Minibinder design against a Floricoccus MaoC-like domain-containing protein

Target, a MaoC-like domain-containing protein from Floricoccus (possibly one domain of it): MIEEIIFSSSDLEKFRLISGDNNSVHDTGLVFGMLIMARIEGILSNKGIKFSEIEYRFLKPLYTEHTATLKIYDSKSFSLFLDAELIGEGEYND

Starting minibinder, 81 residues: QEREETVELLGLRLRAREPPGLPQDPASARSVLENRARELAESEDPDAFKRSFRAQLRAVGFNAEQADRWTRAIDLLAREQ

Folding the sequences together gives this model.
């Protein structure tokens, strides 16, 4: 399965308010890691996948307005790509 | 060494790993949830606080199940204050 993930500056402003995370590193458009994980969780859940654990390894940053590609594999694993570059990978378990 | 953070959300475990050298985000989901739970525990209208929190989560793209889980998580933490 292949899904697209993109975040706007508005999404970051909303999550900044929710989280209270005012770290200036996000002023560059760096997406909050927890927001990425939540979006992946939501995509898996919306497809009817059942799990009690998600693990994600952040390999490279993702910035606003860049479209990432989430590839979900039959092995209960997934990868996040920006163009051809792997920027994260993870798995989910029952 | 690779950093690891774990967040438990009412039967859902989120584990994040980050190699050294990436831009750091020192706020963890755990500390966010604990801080919002403390604010909830101090709130004069807890039900309104929870409705607003849930709506904020939905607005940033959480689905209904996710928003409910996070809201219940801060409710549980607030009772432990």
């Amino acid at each position: 399965m292949i899904e697209e993930i993109i975040f706007s500056s508005s999404d970051l402003e909303k999550f900044r308010l929710i989280s209270g995370d005012n770290n200036s590193v996000h002023d560059t458009g760096l997406v909050f890691g927890m927001l990425i994980m939540a979006r992946i969780e939501g995509i898996l859940s919306n497809k009817g996948i059942k799990f009690s654990e998600i693990e994600y390894r952040f390999l490279k940053p993702l910035y606003t307005e860049h479209t990432a590609t989430l590839k979900i594999y039959d092995s209960k694993s997934f990868s996040l790509f920006l163009d051809a570059e792997l920027i994260g990978e993870g798995e989910y378990n029952d | 060494q690779e950093r690891e953070e774990t967040v438990e959300l009412l039967g859902l475990r989120l584990r994040a790993r980050e190699p050294p050298g990436l831009p750091q985000d020192p706020a963890s989901a755990r500390s966010v949830l604990e801080n919002r739970a403390r604010e909830l525990a101090e709130s004069e209208d807890p039900d309104a606080f929870k409705r607003s929190f849930r709506a904020q989560l939905r607005a940033v793209g959480f689905n209904a199940e996710q928003a409910d889980r996070w809201t219940r998580a801060i409710d549980l933490l607030a009772r432990e204050q």

All structures and binding outcomes here come from a computer model's assessment of the interface, and none is measured.

The site combines a strand, target S52 to F58, with a neighboring helical surface. The binder's second strand pairs with the target strand through backbone hydrogen bonds from binder R13, R15 and R17. On the helical surface, binder Q56 and L57 rest against target I18, while binder V60 sits among target D11, K14, F15, I18 and L35. The binder's first helix reaches target S19 and M34, and its third makes polar contacts with target E41 and S45. Each variant carries replacements in the binder and is compared with the best design so far.

1. G11->N is strongly disfavored by the calculation relative to the starting design. Glycine and asparagine both only graze target S52 from this binder loop. Nearby, binder L12 loses its packing against S52 and binder R13 its backbone hydrogen bond to it. The salt bridge from binder E2 to target R57 also goes, and new packing on target M34 and M37 does not compensate. Glycine may give the loop a shape that helps seat the adjoining strand.

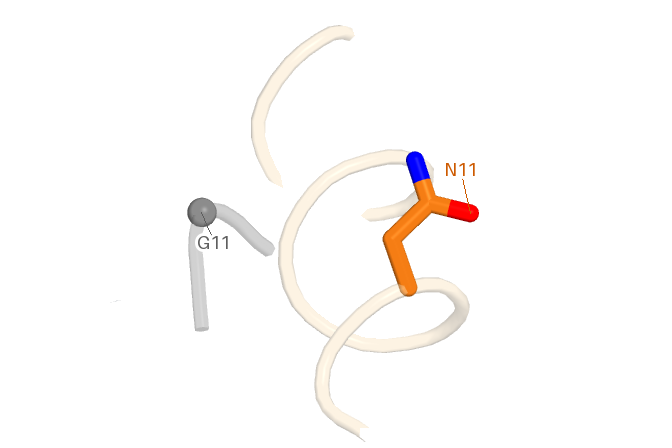
G11->N with the old binder laid onto the new pose, the old residue gray and the new orange; target residues, blue in the close-ups, are too distant to be drawn here. Only one of the repeated predictions is pictured each time, with dashes for its possible hydrogen bonds; the text goes by what most predictions agree on, which may be fewer bonds.

2. E2->I/F62->L ranks far worse. Both positions lie in binder loops. Isoleucine gives up the salt bridge to target R57 and finds no lasting contact, while leucine keeps the phenylalanine's packing on target A38 but does not reach target F15. Either the lost charge pair or the lost aromatic contact could matter, and this variant cannot separate them.

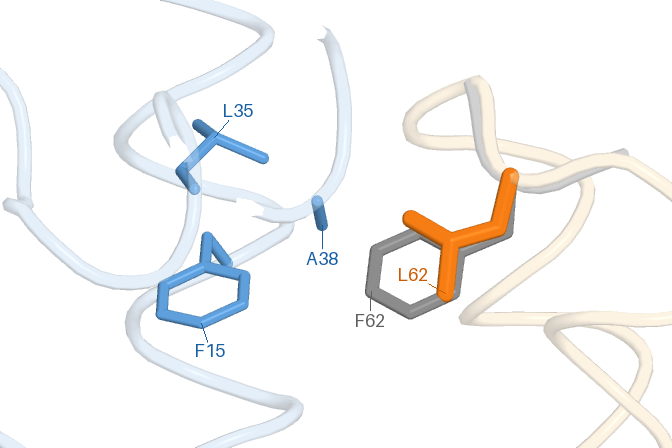
F62->L with target F15, L35 and A38.

3. With L12->R/R15->E, predicted affinity is much lower. In the starting strand, binder L12 lies against target E41, F51 and S52, and binder R15 forms a salt bridge with target E53 and backbone bonds with target I54 and Y56. The variant cannot be placed reliably, so its contacts are unknown. A glutamate facing target E53 and E55 could be repelled, and arginine may suit the surface at target F51 poorly, but neither effect is isolated.

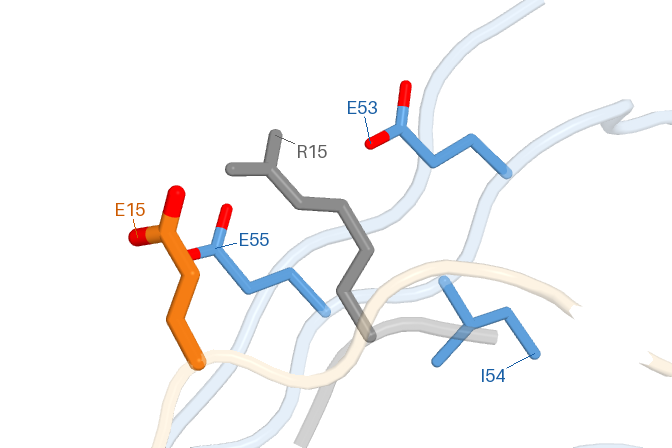
R15->E, with the variant laid onto the earlier design's pose beside target E53, I54 and E55.

4. G11->H ranks worse. Histidine, like glycine, makes only glancing contact with target S52, and the bridge from binder E2 to target R57 again disappears. Two disfavored side chains suggest that this loop prefers the small size or flexibility of glycine, although histidine costs less than asparagine.

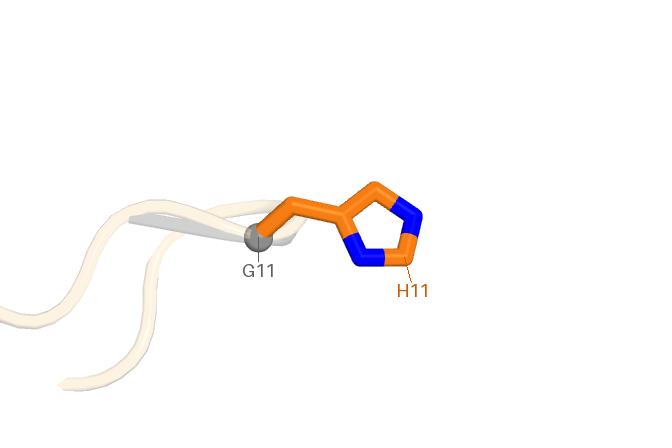
G11->H, with no target residue near enough to be drawn.

5. The calculation strongly disfavors V60->N. From the binder's second helix, valine contacts target D11, K14, F15, I18 and L35. Asparagine stays against K14, F15 and I18 but loses the others. The likely cost is that a polar amide, which needs hydrogen-bond partners, now occupies a largely nonpolar patch.

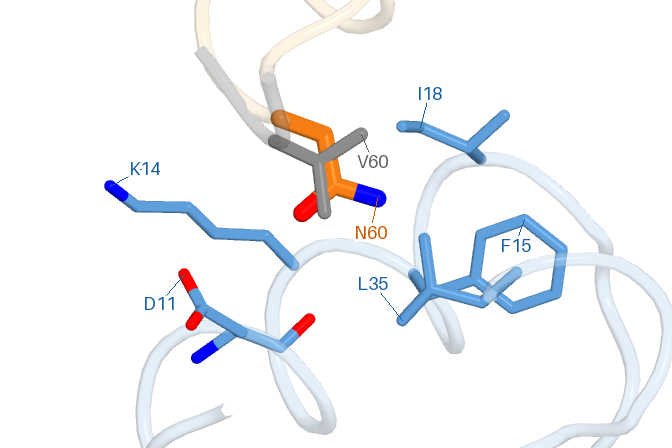
V60->N among target D11, K14, F15, I18 and L35.

6. L57->A/V60->F ranks much worse. Both replacements in the second helix give up packing on target I18: alanine scarcely reaches it, and phenylalanine keeps only the valine's other partners. Binder F53 picks up I18, but contacts also shift along the strand, where binder L12 leaves target E41 and binder L14 replaces A16 against target M37. A poorer fit around target I18 is plausible, though neither replacement can be blamed alone.

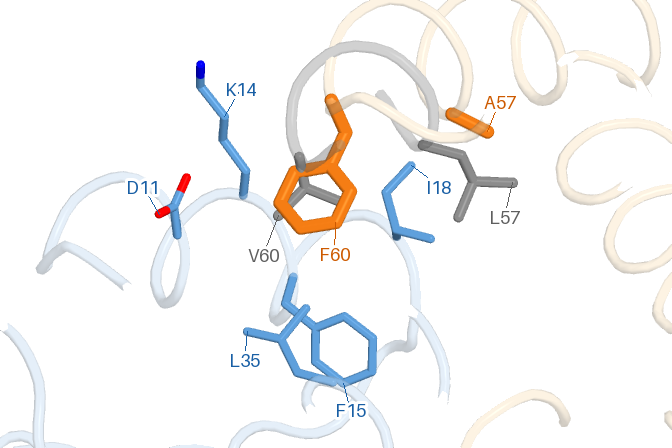
L57->A/V60->F with target D11, K14, F15, I18 and L35.

7. Q24->P leaves the ranking about the same. Neither glutamine nor proline holds a persistent target contact from this binder loop, which apparently tolerates the more rigid residue. The replacement is not kept.

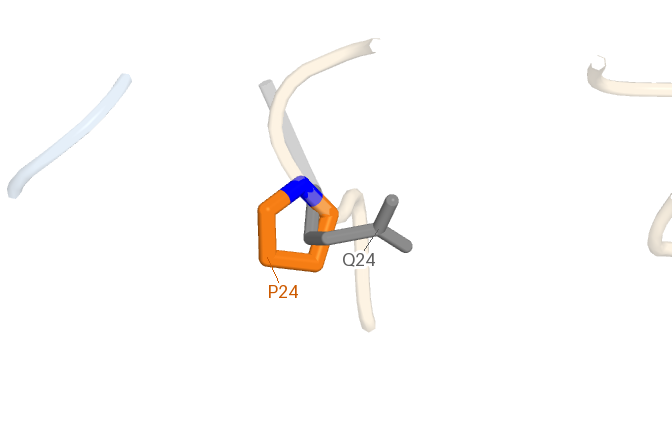
Q24->P, with no target residue within drawing distance.

8. Predicted affinity is lower for V60->S. Serine only brushes target K14, F15, I18 and L35, where valine packs, so it probably leaves the patch underfilled. It costs less than asparagine despite making less contact, perhaps because a small hydroxyl is easier to accommodate than an amide pressed against nonpolar groups.

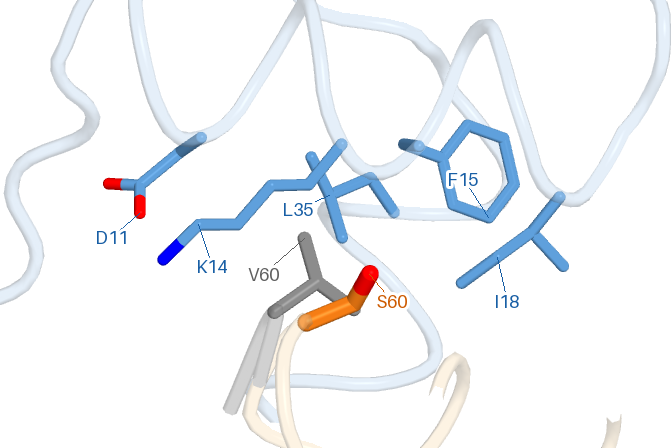
V60->S among target D11, K14, F15, I18 and L35.

9. L22->V ranks about level with the starting design. Leucine in this binder loop lies on target F58, L59 and K60, whereas the shorter valine maintains no contact. That packing therefore seems to contribute little to the prediction. Binder L22 stays.

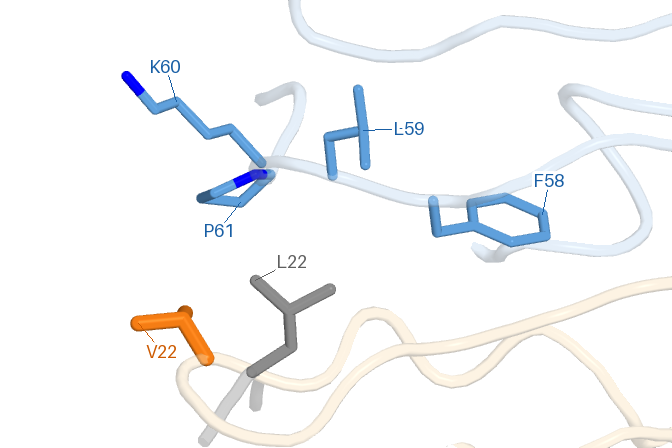
L22->V beside target F58, L59, K60 and P61.

10. A16->L/Q56->W is heavily disfavored. On the binder strand, leucine trades the alanine's contacts with target M37 and F58 for target G33, M34 and Y56. On the second helix, tryptophan keeps target I18 and adds target K14 and L17. Binder R15 gains a salt bridge to target E55, while binder E2 loses its bridge to target R57. The added bulk may disturb how strand and helix seat together, but the share of each replacement is unknown.

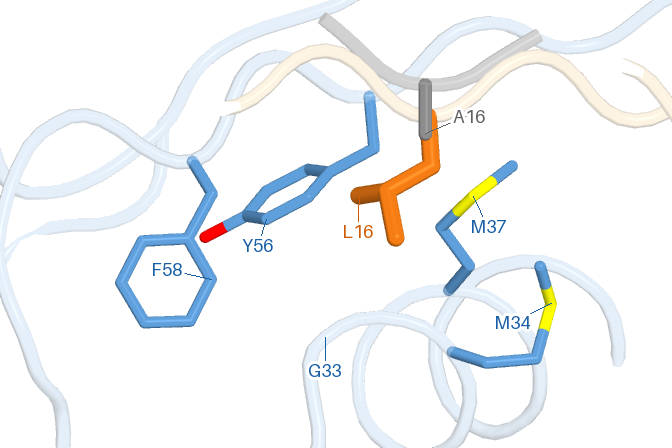
A16->L with target G33, M34, M37, Y56 and F58.

11. R13->L ranks far worse. The original arginine bonds through its backbone to target S52 and I54 and rests against target E53, while the variant has no dependable modelled position on the target. Leucine could in principle make the same backbone bonds, so the cause probably lies in the side chain, perhaps a wholly nonpolar group beside the acidic E53.

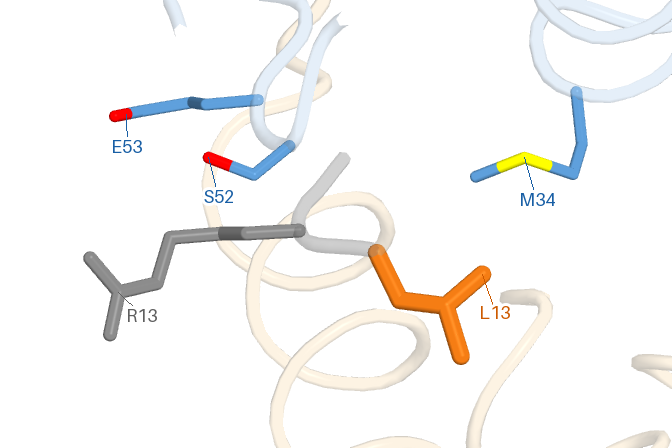
R13->L, with the variant laid onto the earlier design's pose near target M34, S52 and E53.

12. L57->R sharply lowers predicted affinity. Leucine in the binder's second helix contacts target I18, and with arginine there the model settles on no trustworthy arrangement of the complex. A long, charged side chain may disrupt this nonpolar contact or the binder's own packing. The starting design is still the best design so far.

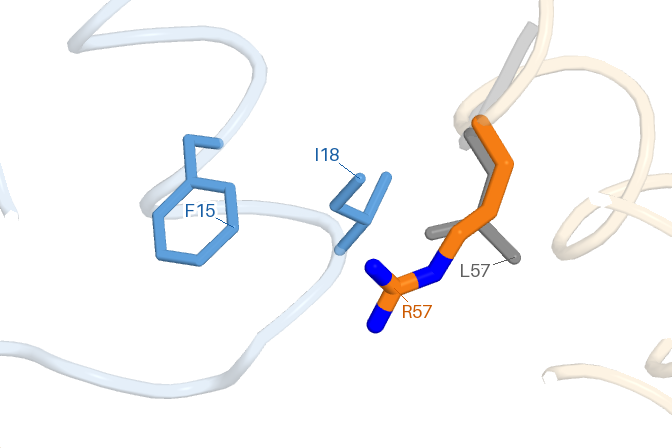
L57->R with target F15 and I18.

13. P26->D is favored by the calculation and is carried forward. Proline has no stable target contact in this binder loop. Aspartate lies near target D21, a pairing of like charges that would not itself be expected to help. However, neighboring binder A27 gains a backbone hydrogen bond to D21, while binder A16 loses contact with target M37. Removing proline may let the loop adopt a shape whose hydrogen bonding outweighs the repulsion.

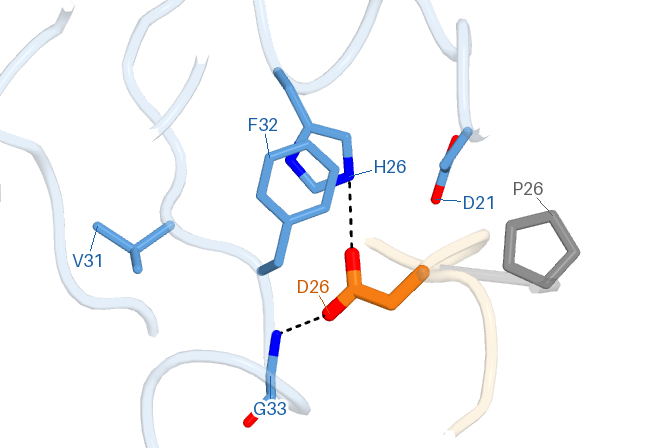
P26->D, with the old binder laid onto the new pose beside target D21, H26, V31, F32 and G33.

14. L14->Y makes no clear difference against the design carrying D26. Leucine on the binder strand contacts target I54. Tyrosine keeps that contact, extends to target M34, M37 and E41, and hydrogen-bonds to E41. The extra contacts do not explain the unchanged ranking, though the cost of removing water from the polar groups might offset them. Binder L14 is retained.

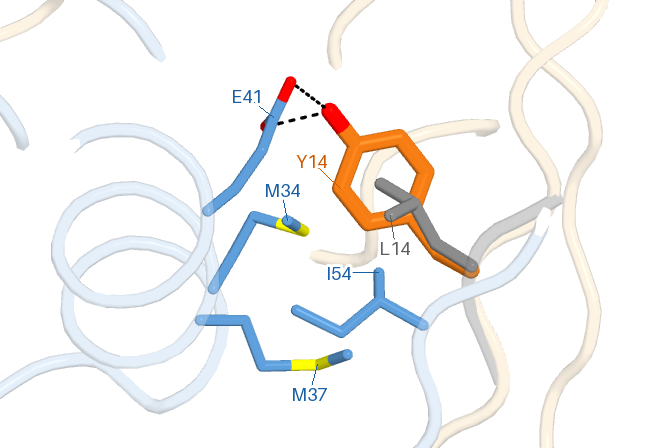
L14->Y with target M34, M37, E41 and I54.

15. L12->V ranks worse. Leucine on the binder strand spans target E41, F51 and S52, but valine reaches only F51. Packing is also lost between binder A16 and target F58, binder R17 and target E55, and binder Q66 and target E41. Valine generally suits strands, so the result suggests that the longer reach of leucine matters here.

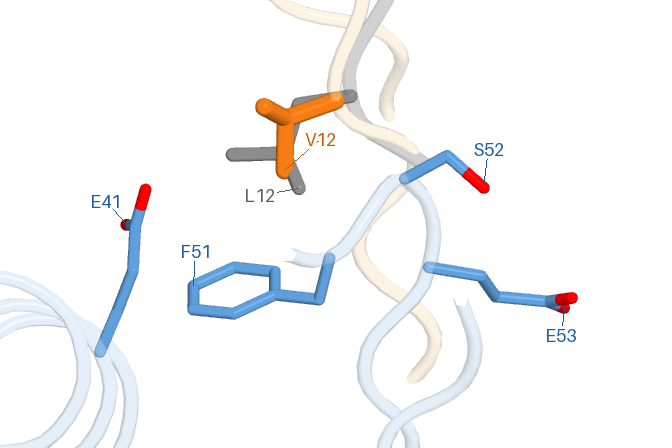
L12->V beside target E41, F51, S52 and E53.

16. Predicted affinity is higher with A29->Y, which joins D26 in the best design so far. Alanine in the binder's first helix touches target M34, and tyrosine covers both target M34 and M37. Flexible methionine side chains pack well against aromatic rings, which plausibly explains the gain. It comes despite lost packing of binder R15, A16 and W70 on target E53, F58 and M34, respectively.

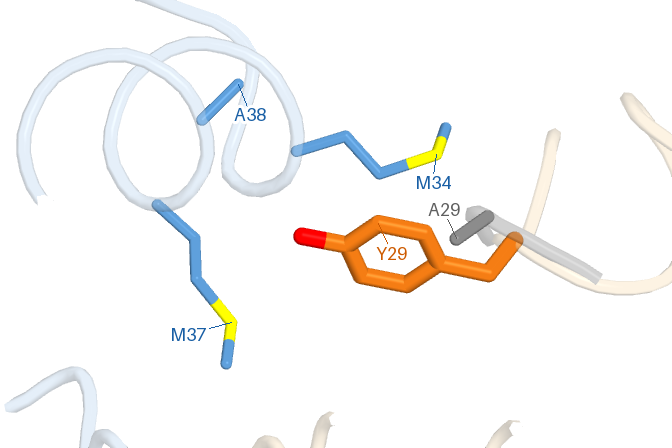
A29->Y with target M34, M37 and A38.

17. S28->T/F62->Y ranks better, and both loop replacements are carried forward. Threonine, like serine, only skims target M34, and tyrosine rests on target A38 as phenylalanine does. Elsewhere, binder L14 loses contact with target I54, and binder V60 with target F15. These contacts do not account for the improvement, and neither replacement can be credited separately.

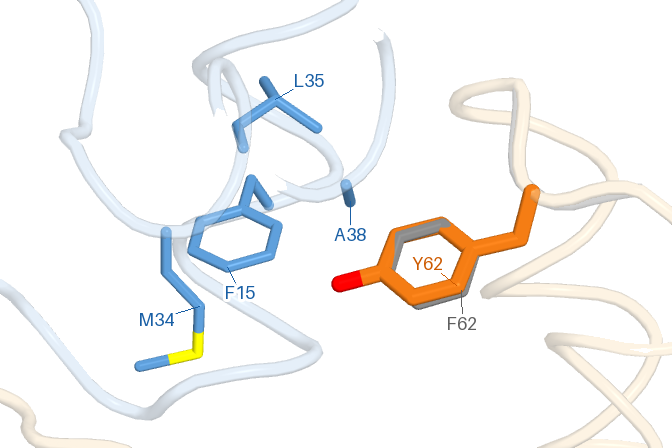
F62->Y with target F15, M34, L35 and A38.

18. R13->T leaves predicted affinity essentially unchanged and is not adopted. Threonine preserves the arginine's backbone bonds to target S52 and I54 and its packing on target E53. A positive charge thus appears unnecessary at this strand position. Taken with the leucine variant, this suggests a preference for a polar side chain compatible with strand pairing.

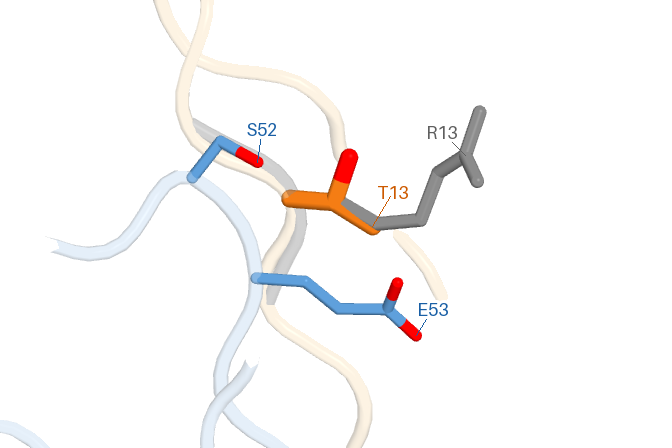
R13->T beside target S52 and E53.

The best design overall is variant 17, which carries P26->D/S28->T/A29->Y/F62->Y. It ranks far better than the starting design, and its interface is predicted with confidence.

Final sequence: QEREETVELLGLRLRAREPPGLPQDDATYRSVLENRARELAESEDPDAFKRSFRAQLRAVGYNAEQADRWTRAIDLLAREQ

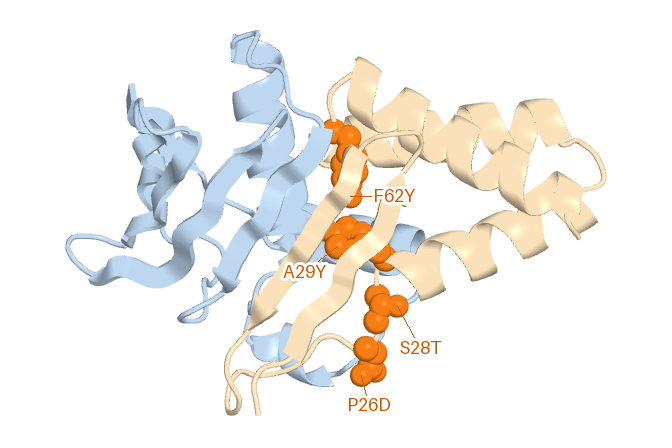
The whole final complex, with the target pale blue, the binder pale orange and the side chains that differ from the start shown as orange spheres.

The predictions favor a binder that pairs a strand with target S52 to F58 through the backbone of binder positions 13, 15 and 17. Along that strand they favor leucine at 12 against target F51, and accept arginine or threonine at 13. Binder R15 and R17 remain beside the acidic target E55, although neither is tested alone. Glycine is preferred at binder position 11, just before the strand.

On the helical surface, the predictions favor moderately sized nonpolar side chains around target I18, namely binder L57 and V60, and a tyrosine at binder position 29 across target M34 and M37. Aspartate is preferred to proline at binder position 26, in a loop that hydrogen-bonds to target D21, N23 and H26 in the final model. Binder T28 and Y62 are supported only as a pair. Binder N63, E65 and Q66 supply hydrogen bonds around target E41, S45 and N46, though their importance is untested.

The single replacements to avoid, by these calculations, are asparagine or histidine at binder position 11, valine at 12, leucine at 13, arginine at 57 and polar residues at 60. Combinations that put an acid at 15, leucine at 62, or more bulk at 16, 56 or 60 are also disfavored, with the individual causes unresolved. More contact alone does not ensure higher predicted affinity, since extra packing at binder position 14 and lost packing at 22 both leave the ranking about the same.